Q: The target is a bacterial carboxymuconolactone decarboxylase-like domain-containing protein: MRMHPVPGRFRAYGPCMTTFQVPQRMNFSAVSPQVFKAVLALDAASREGLDPVLLELVQIRASQINRCAYCIDYHTGDARKAGELEDRIYQLSAWEESSLFTEKERAALALTEAVTLLPEGVSDAVYEEAERHFEEKELAQLIALVFTVNAWNRMNVTTRKTPGTP

The starting minibinder is: NEEIEEAEEYILRALKVMRRFAEKHGLKFSAQSYEVYDAFANYDLDNFDDSDFEINEDEPQLFFDQLEVQLLLAYRELKRLQ

The two are predicted to dock like this:
């Protein structure tokens, strides 16, 4: 039995030799600069009084849940620049199973998930654990940080903002 | 470093355009943009070339708002680099 070789079609080459493109739908800040400025102002206000390390963990986690590639790239970049450990970033999506997060960080992450997902609401247990670790003003800032990053996530996911761009 | 210098130069050029445009059209800096303006008060804006900006004289408020966004993004990036 003779087989006719098909040159090149069955040669070993990787299926990942091409780059997938995800084009941006809209330049939101150019189209609606007033709304964009309002979100920038909210973002700046929500950061006051929060530990920078905690702030980045919260923003990464919300961005993972909302599947925002732009925001994940942005906030993991900031975390690494500030000296965050790679293993903490790698385990963040499974933080409940991890020994790498403090009780205060775990309380903030639980609140982040409850506020981001919302179908179950924010249980008394989650809220009361946050109250054990955050003074009232600090807790208000944490709540604001969470819903602000969710606003960024929704804007960027809807418009398909390209990761790594300004 | 080069990234910091590029961000600072962009901010200074944007501030020069914004100052000129605000004076020409009777526009006001937002509080956020004014904080950036004050942060760069030690620089002489007259030393910077602003001719490369695409100006929209037909919609001066929209152009100014868009430029404020660019200013605020550049300032945020500068802070991230430092």
């Amino acid at each position: 039995m003779r087989m006719h070789p098909v040159p090149g079609r069955f040669r070993a080459y990787g299926p990942c030799m091409t780059t997938f493109q995800v084009p941006q739908r809209m330049n939101f800040s150019a189209v609606s600069p007033q709304v964009f400025k309002a979100v920038l102002a909210l973002d700046a206000a929500s950061r006051e009084g929060l530990d920078p390390v905690l702030l980045e963990l919260v923003q990464i986690r919300a961005s993972q849940i909302n599947r925002c590639a732009y925001c994940i790239d942005y906030h993991t970049g900031d975390a690494r620049k500030a000296g965050e450990l790679e293993d903490r970033i790698y385990q963040l999506s499974a933080w409940e199973e991890s020994s790498l997060f403090t009780e205060k960080e775990r309380a903030a992450l639980a609140l982040t998930e409850a506020v981001t997902l919302l179908p179950e609401g924010v249980s008394d247990a989650v809220y009361e654990e946050a109250e054990r670790h955050f003074e009232e003003k600090e807790l208000a800032q944490l709540i604001a940080l969470v819903f602000t990053v969710n606003a960024w996530n929704r804007m960027n996911v809807t418009t398909r903002k390209t990761p790594g761009t300004p | 470093n080069e990234e910091i210098e590029e961000a600072e130069e962009y901010i200074l050029r944007a501030l020069k355009v914004m100052r000129r445009f605000a004076e020409k059209h009777g526009l006001k800096f937002s509080a956020q943009s004014y904080e950036v303006y004050d942060a760069f008060a030690n620089y002489d804006l007259d030393n910077f070339d602003d001719s490369d900006f695409e100006i929209n004289e037909d919609e001066p408020q929209l152009f100014f708002d868009q430029l404020e966004v660019q200013l605020l993004l550049a300032y945020r990036e500068l802070k991230r680099l430092q």

A: All structures and outcomes here are computed predictions, untested by experiment.

Q: How do serine in place of the binder's Gln66 and methionine in place of Leu73 change affinity?

A: They probably lower it, so the starting design remains the incumbent. On binder helix 3, Gln66 hydrogen-bonds to the backbone of target Ala30 and rests against Pro33, while binder Leu73 meets target Phe36. Serine may be too short for that bond, but this candidate has no reliable placement to inspect.

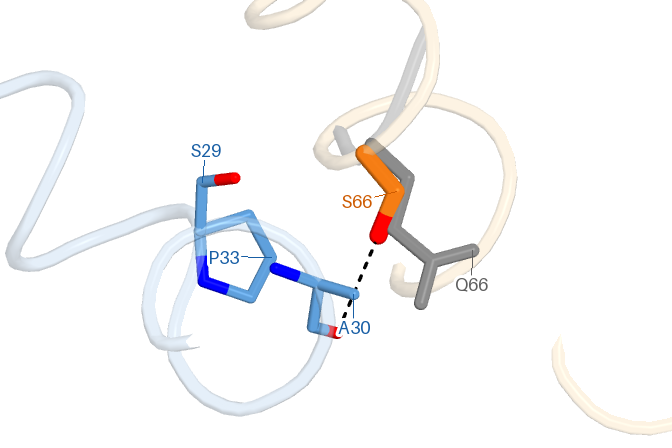
Serine in place of Gln66 near target Ser29, Ala30 and Pro33, with the old side chain gray, the new one orange and target residues blue. The close-ups each come from a single predicted structure, whose polar contacts are dashed; a bond that most other predictions lack is treated as absent in the text.

Q: Should a binder with lysine in place of Glu23, arginine in place of Glu35 and arginine in place of Gln70 be avoided?

A: Not necessarily; the predicted effect is about neutral, and the incumbent stays. None of the original residues steadily touches the target. Arg70 gains contact with target Met3, Val6 and the His4 backbone, and binder Tyr10 reaches target His4 and Pro5. Extra contacts need not mean a better design.

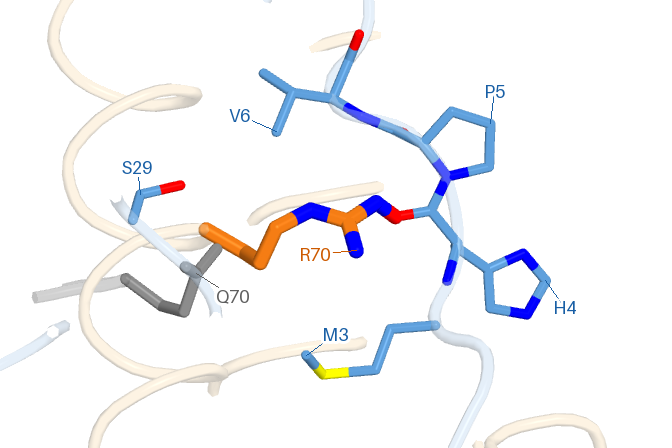
Arginine in place of Gln70, with target Met3, His4, Pro5 and Val6.

Q: Do arginine in place of binder Gln66 and arginine in place of Leu73 strengthen or weaken the complex?

A: They are predicted to weaken it greatly, leaving no dependable binding geometry. A charged side chain plausibly suits target Phe36 poorly compared with leucine, and Gln66's hydrogen bond may also be lost.

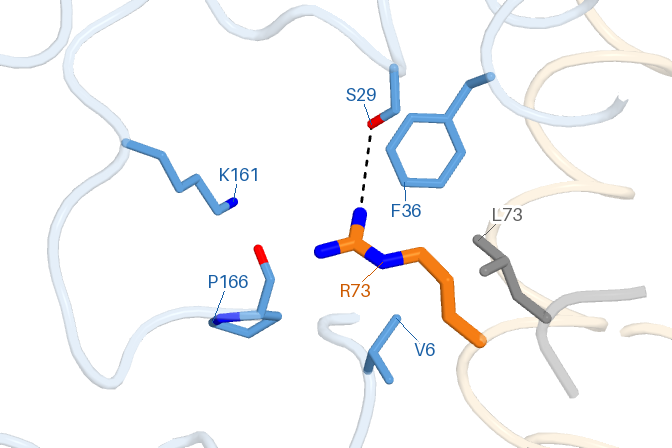
Arginine in place of Leu73, with target Val6, Ser29, Phe36 and Lys161.

Q: With serine in place of Leu62, arginine in place of Gln66 and tyrosine in place of Val69, would the binder hold on more firmly?

A: No, far less firmly, by prediction. All three original residues lie against target Pro33, and Val69 also meets target Phe36 and Lys37. The new arrangement is uncertain, but serine offers less nonpolar surface and tyrosine may crowd the patch.

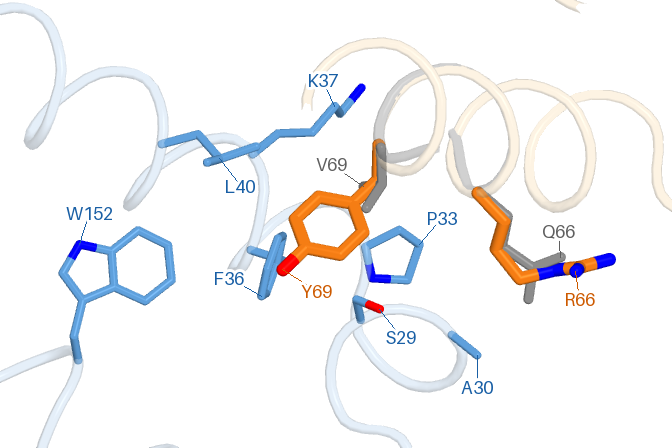
Tyrosine in place of Val69 and arginine in place of Gln66, overlaid on the incumbent's pose near target Pro33, Phe36 and Lys37.

Q: What do isoleucine in place of binder Val69 and tyrosine in place of Arg76 do to affinity?

A: They probably leave it about unchanged, and neither is kept. Isoleucine retains valine's contacts and adds target Ser29. Tyr76 trades a hydrogen bond to target Tyr74 for packing against Leu40, Ala41 and Ala44. The binder shifts, and its Asp65 loses a hydrogen bond to target Gln34, so gains and losses may cancel.

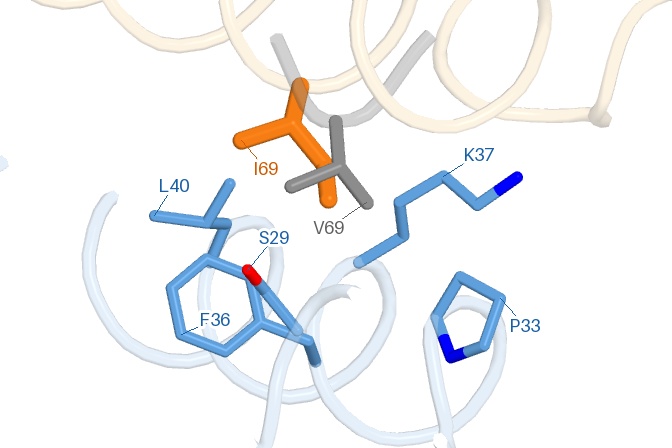
Isoleucine in place of Val69, with target Ser29, Pro33, Phe36 and Lys37.

Q: Should methionine in place of binder Leu73, with leucine in place of Arg80, be avoided?

A: Yes, predicted binding drops. Arg80 lies against target Tyr74, forms a salt bridge with Asp78 and makes a backbone hydrogen bond with Lys81. Leucine cannot supply that charge, and methionine may fit target Phe36 less well, though the new contacts are unresolved.

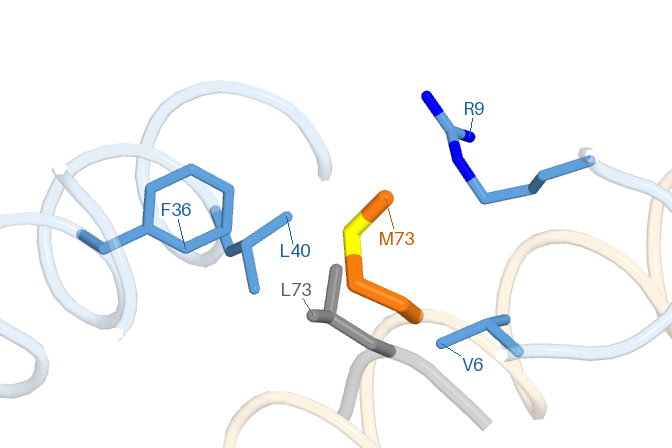
Methionine in place of Leu73, with target Val6, Arg9, Phe36 and Leu40.

Q: Is the complex stronger or weaker with serine in place of binder Asp65, threonine in place of Arg80 and isoleucine in place of Leu81?

A: Much weaker in the prediction, with no clear docking position. Asp65 hydrogen-bonds to target Gln34 and forms a salt bridge with Lys37, whereas binder Leu81 only grazes target Lys81. Removing the salt bridges of both Asp65 and Arg80 may loosen helix 3 at either end.

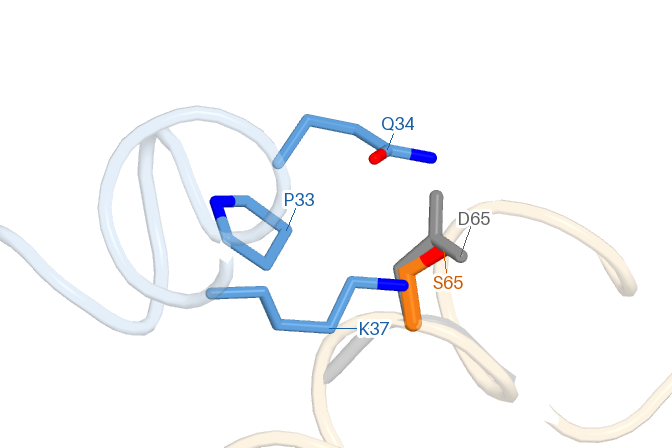
Serine in place of Asp65, overlaid on the incumbent's pose beside target Pro33, Gln34 and Lys37.

Q: Would the binder grip more firmly with alanine in place of Asp65, glutamine in place of Leu73 and lysine in place of Arg80?

A: No, its expected grip is far weaker and its placement uncertain. Lysine preserves the positive charge, but alanine cannot pair with target Lys37, and glutamine brings a polar group to the position facing target Phe36. Their separate effects are unknown.

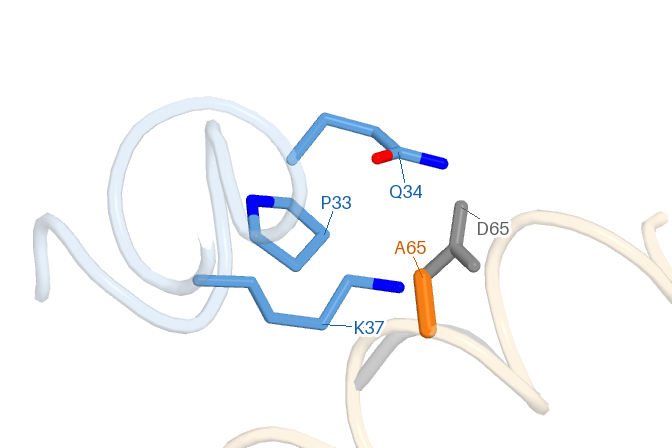
Alanine in place of Asp65, overlaid on the incumbent's pose beside target Pro33, Gln34 and Lys37.

Q: How does affinity respond to leucine in place of binder Met18, glycine in place of Asn42 and aspartate in place of Glu59?

A: It probably rises, and this candidate becomes the incumbent, carrying all three edits forward. Position 18 is in helix 1 and the others are in loops. None steadily touches the target before or after, so contacts do not explain the gain. An effect on the binder's own fold is possible.

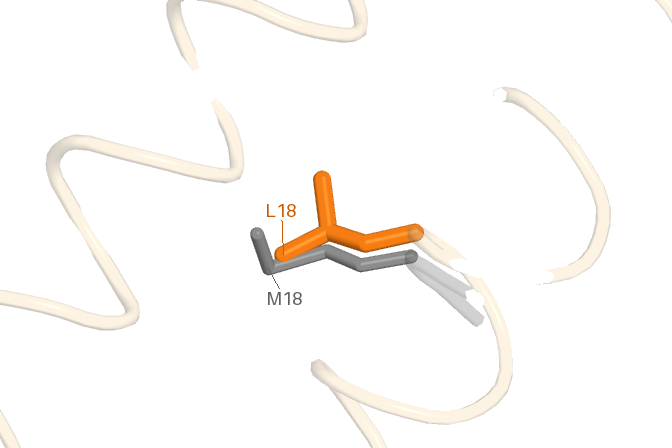
Leucine in place of Met18, with no target residue close enough to draw.

Q: Is it best to avoid combining tyrosine in place of binder Asp65, glutamate in place of Gln66 and tyrosine in place of Arg80?

A: Yes, computed binding falls sharply. No trustworthy arrangement emerges, but uncharged tyrosines cannot reproduce the salt bridges to target Lys37 and Asp78. Glutamate also lacks the amide hydrogens that glutamine can offer the backbone of target Ala30.

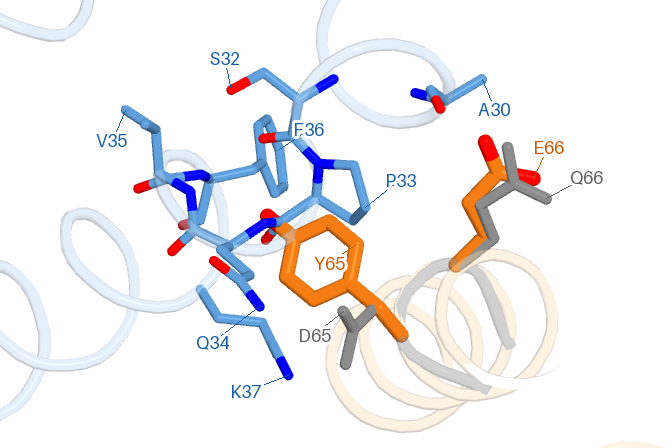
Tyrosine in place of Asp65 and glutamate in place of Gln66, overlaid on the incumbent's pose near target Ala30, Pro33, Gln34 and Lys37.

Q: Do tyrosine in place of binder Asp65 and alanine in place of Arg76 strengthen or weaken the complex?

A: They weaken the modelled complex severely, leaving its geometry unclear. Alanine cannot make Arg76's hydrogen bond to target Tyr74. An earlier candidate gives up that bond without net harm, though with new packing, so losing Asp65 may matter more.

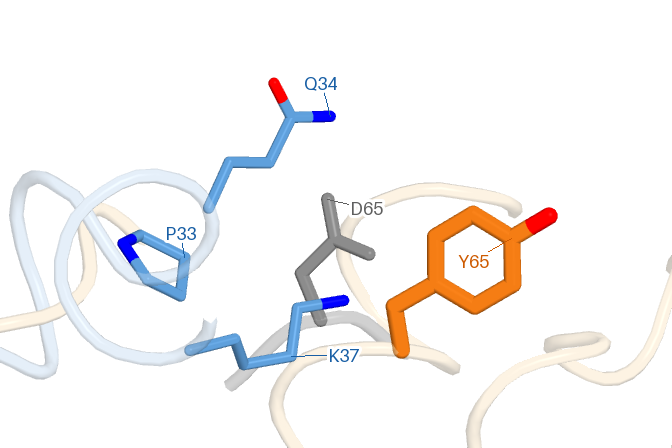
Tyrosine in place of Asp65, overlaid on the incumbent's pose beside target Pro33, Gln34 and Lys37.

Q: Given tryptophan in place of Asp65 and valine in place of Gln66, would the binder hold more tightly?

A: No, it is predicted to hold far less tightly, with no settled position. The original pair makes polar bonds to target Ala30, Gln34 and Lys37. A bulky ring and a short nonpolar branch seem poor substitutes.

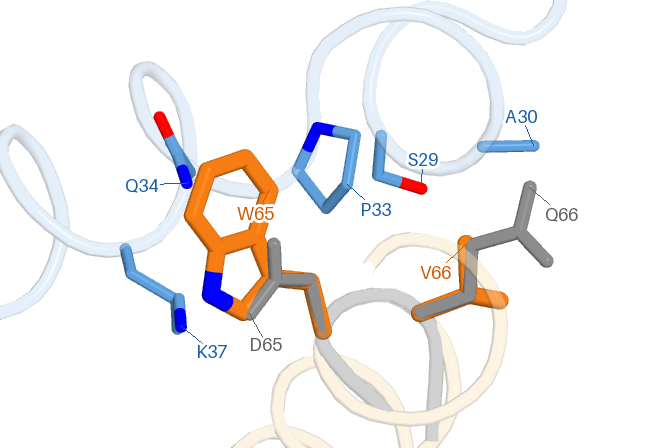
Tryptophan in place of Asp65 and valine in place of Gln66, overlaid on the incumbent's pose near target Ala30, Pro33, Gln34 and Lys37.

Q: How do isoleucine in place of binder Gln32, tyrosine in place of Val69 and glutamate in place of Leu72 change affinity?

A: They probably lower it greatly. Gln32, on helix 2, touches target Ala41, while binder Leu72 rests against target Lys37 and Leu40. The new contacts cannot be assigned, but glutamate may put charge against nonpolar surface, and tyrosine may again be too large.

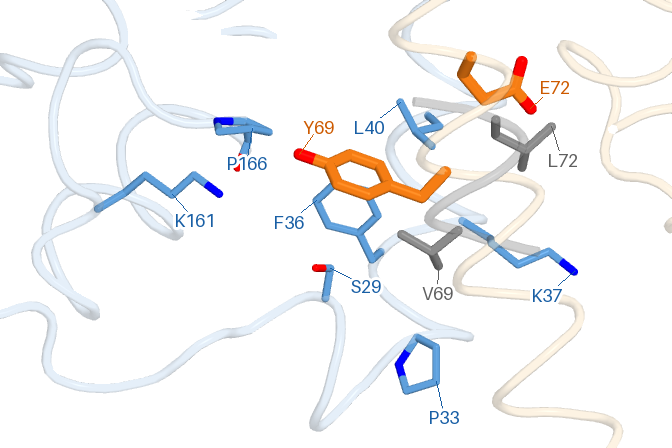
Tyrosine in place of Val69 and glutamate in place of Leu72, with target Pro33, Phe36, Lys37 and Leu40.

Q: Should alanine in place of binder Leu62, histidine in place of Gln66 and methionine in place of Leu81 be avoided?

A: Together, yes; predicted binding drops steeply. Ala62 and Met81 make no steady contact, and His66 touches target Ala30 without the hydrogen bond. Positions 62 and 66 both let go of target Pro33. The binder shifts and its Arg76 gains a salt bridge with target Asp43, apparently too little to compensate.

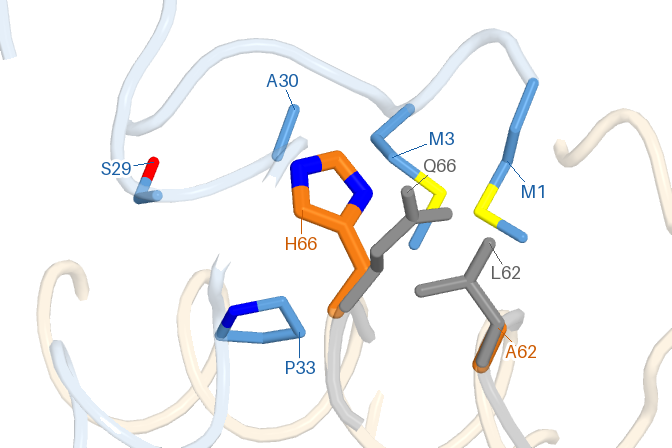
Histidine in place of Gln66 and alanine in place of Leu62, with target Met3, Ala30 and Pro33.

Q: Do aspartate in place of binder Glu68 and phenylalanine in place of Leu73 make the complex stronger or weaker?

A: Far weaker, by prediction, and it has no reliable structure. Both edits keep the general chemistry but alter size. Aspartate may fall short of Glu68's salt bridge with target Lys37, and phenylalanine may crowd target Phe36.

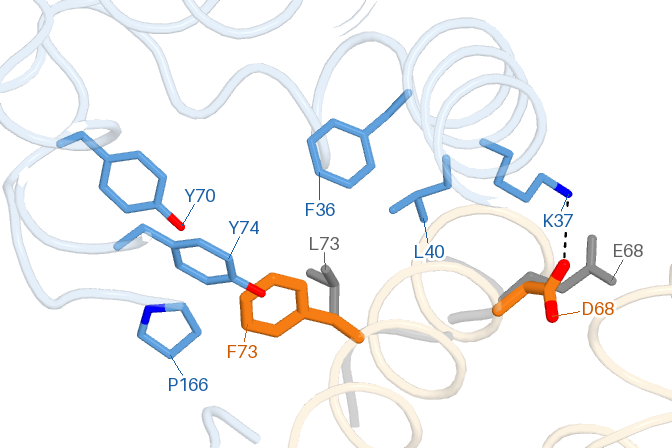
Phenylalanine in place of Leu73 and aspartate in place of Glu68, with target Phe36, Lys37 and Leu40.

Q: Would aspartate in place of Gln32, glutamine in place of Arg80 and tyrosine in place of Leu81 give the binder a firmer hold?

A: No, a much looser hold is expected. Glutamine forfeits the salt bridge with target Asp78, and aspartate may suit nonpolar target Ala41 poorly. With the docking uncertain, tyrosine's role is unclear.

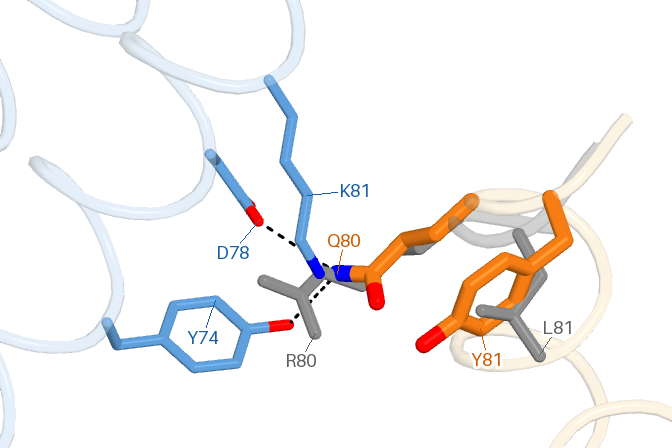
Glutamine in place of Arg80 and tyrosine in place of Leu81, with target Tyr74, Asp78 and Lys81.

Q: What happens to affinity with tyrosine in place of binder Ala7 and aspartate in place of Ser30?

A: It probably rises greatly, and both edits enter the incumbent. Neither original residue steadily contacts the target. Tyr7, on helix 1, now lies against target Pro7 and hydrogen-bonds to its backbone; aromatic rings often pack well with proline. Asp30, in a loop, touches target Lys37, where opposite charge may help. The binder also shifts, letting its Gln32 meet target Leu40 and hydrogen-bond to the backbones of Lys37 and Ala41. Neither edit can be credited alone.

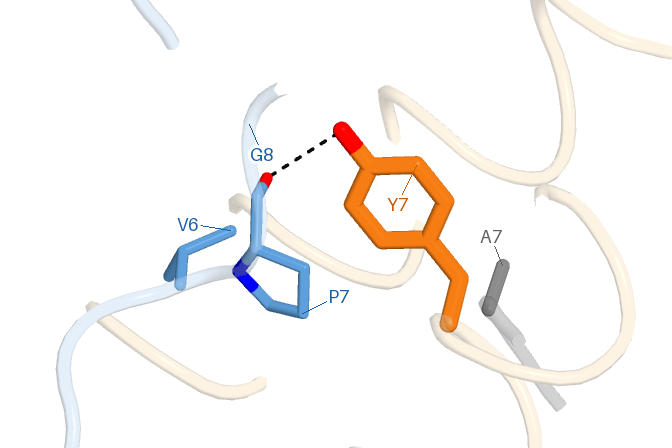
Tyrosine in place of Ala7, with target Val6, Pro7 and Gly8.

Q: Should a binder with lysine in place of Ala39, alanine in place of Asn47 and tyrosine in place of Phe48 be avoided?

A: Not necessarily; predicted binding is about the same, and the incumbent stands. These helix 2 and loop positions lack steady target contacts before and after. Elsewhere, binder Phe53 reaches target His4 and binder Gln66 reaches target Met3, while binder Glu68 loses its packing against target Lys37.

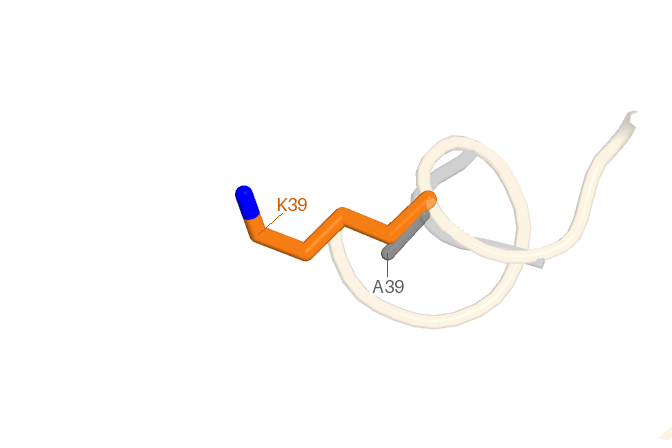
Lysine in place of Ala39, with no target residue close enough to draw.

Q: Which design is best overall?

A: The incumbent, with Tyr7, Leu18, Asp30, Gly42 and Asp59. It is predicted to bind far better than the start, through a confidently modelled interface: NEEIEEYEEYILRALKVLRRFAEKHGLKFDAQSYEVYDAFAGYDLDNFDDSDFEINEDDPQLFFDQLEVQLLLAYRELKRLQ

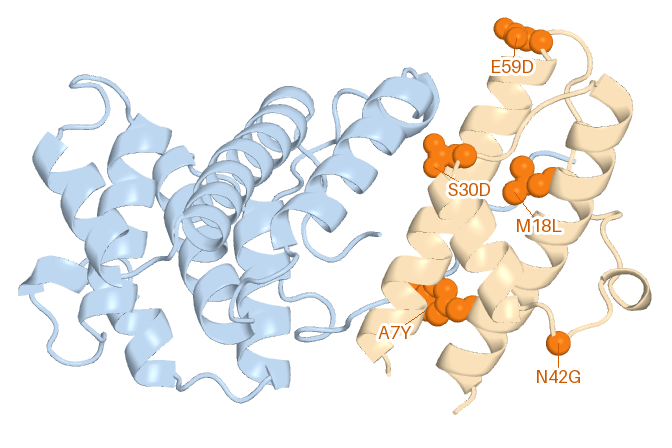
The whole final complex, with the target pale blue, the binder pale orange and side chains that differ from the start as orange spheres.

Q: What does this target want from a binder?

A: The predictions favor a helix presenting modest aliphatic side chains, Leu62, Val69, Leu72 and Leu73, to the target patch of Pro33, Phe36, Lys37 and Leu40. Around it they favor matched polar partners: binder Asp65 and Glu68 for target Lys37, binder Gln66 for the backbone of target Ala30, and binder Arg80 for target Asp78. Isoleucine at binder position 69 with tyrosine at 76 is tolerated.

They disfavor removing those partners, or putting aromatic bulk or polar groups into the aliphatic set. Every candidate replacing binder Asp65, Gln66, Leu73 or Arg80 fares worse, although always alongside other edits. The predicted gains leave that helix intact and come from two groups of edits: Leu18, Gly42 and Asp59 away from the interface, and, at its edges, an aromatic Tyr7 against target Pro7 together with an acidic Asp30 beside target Lys37.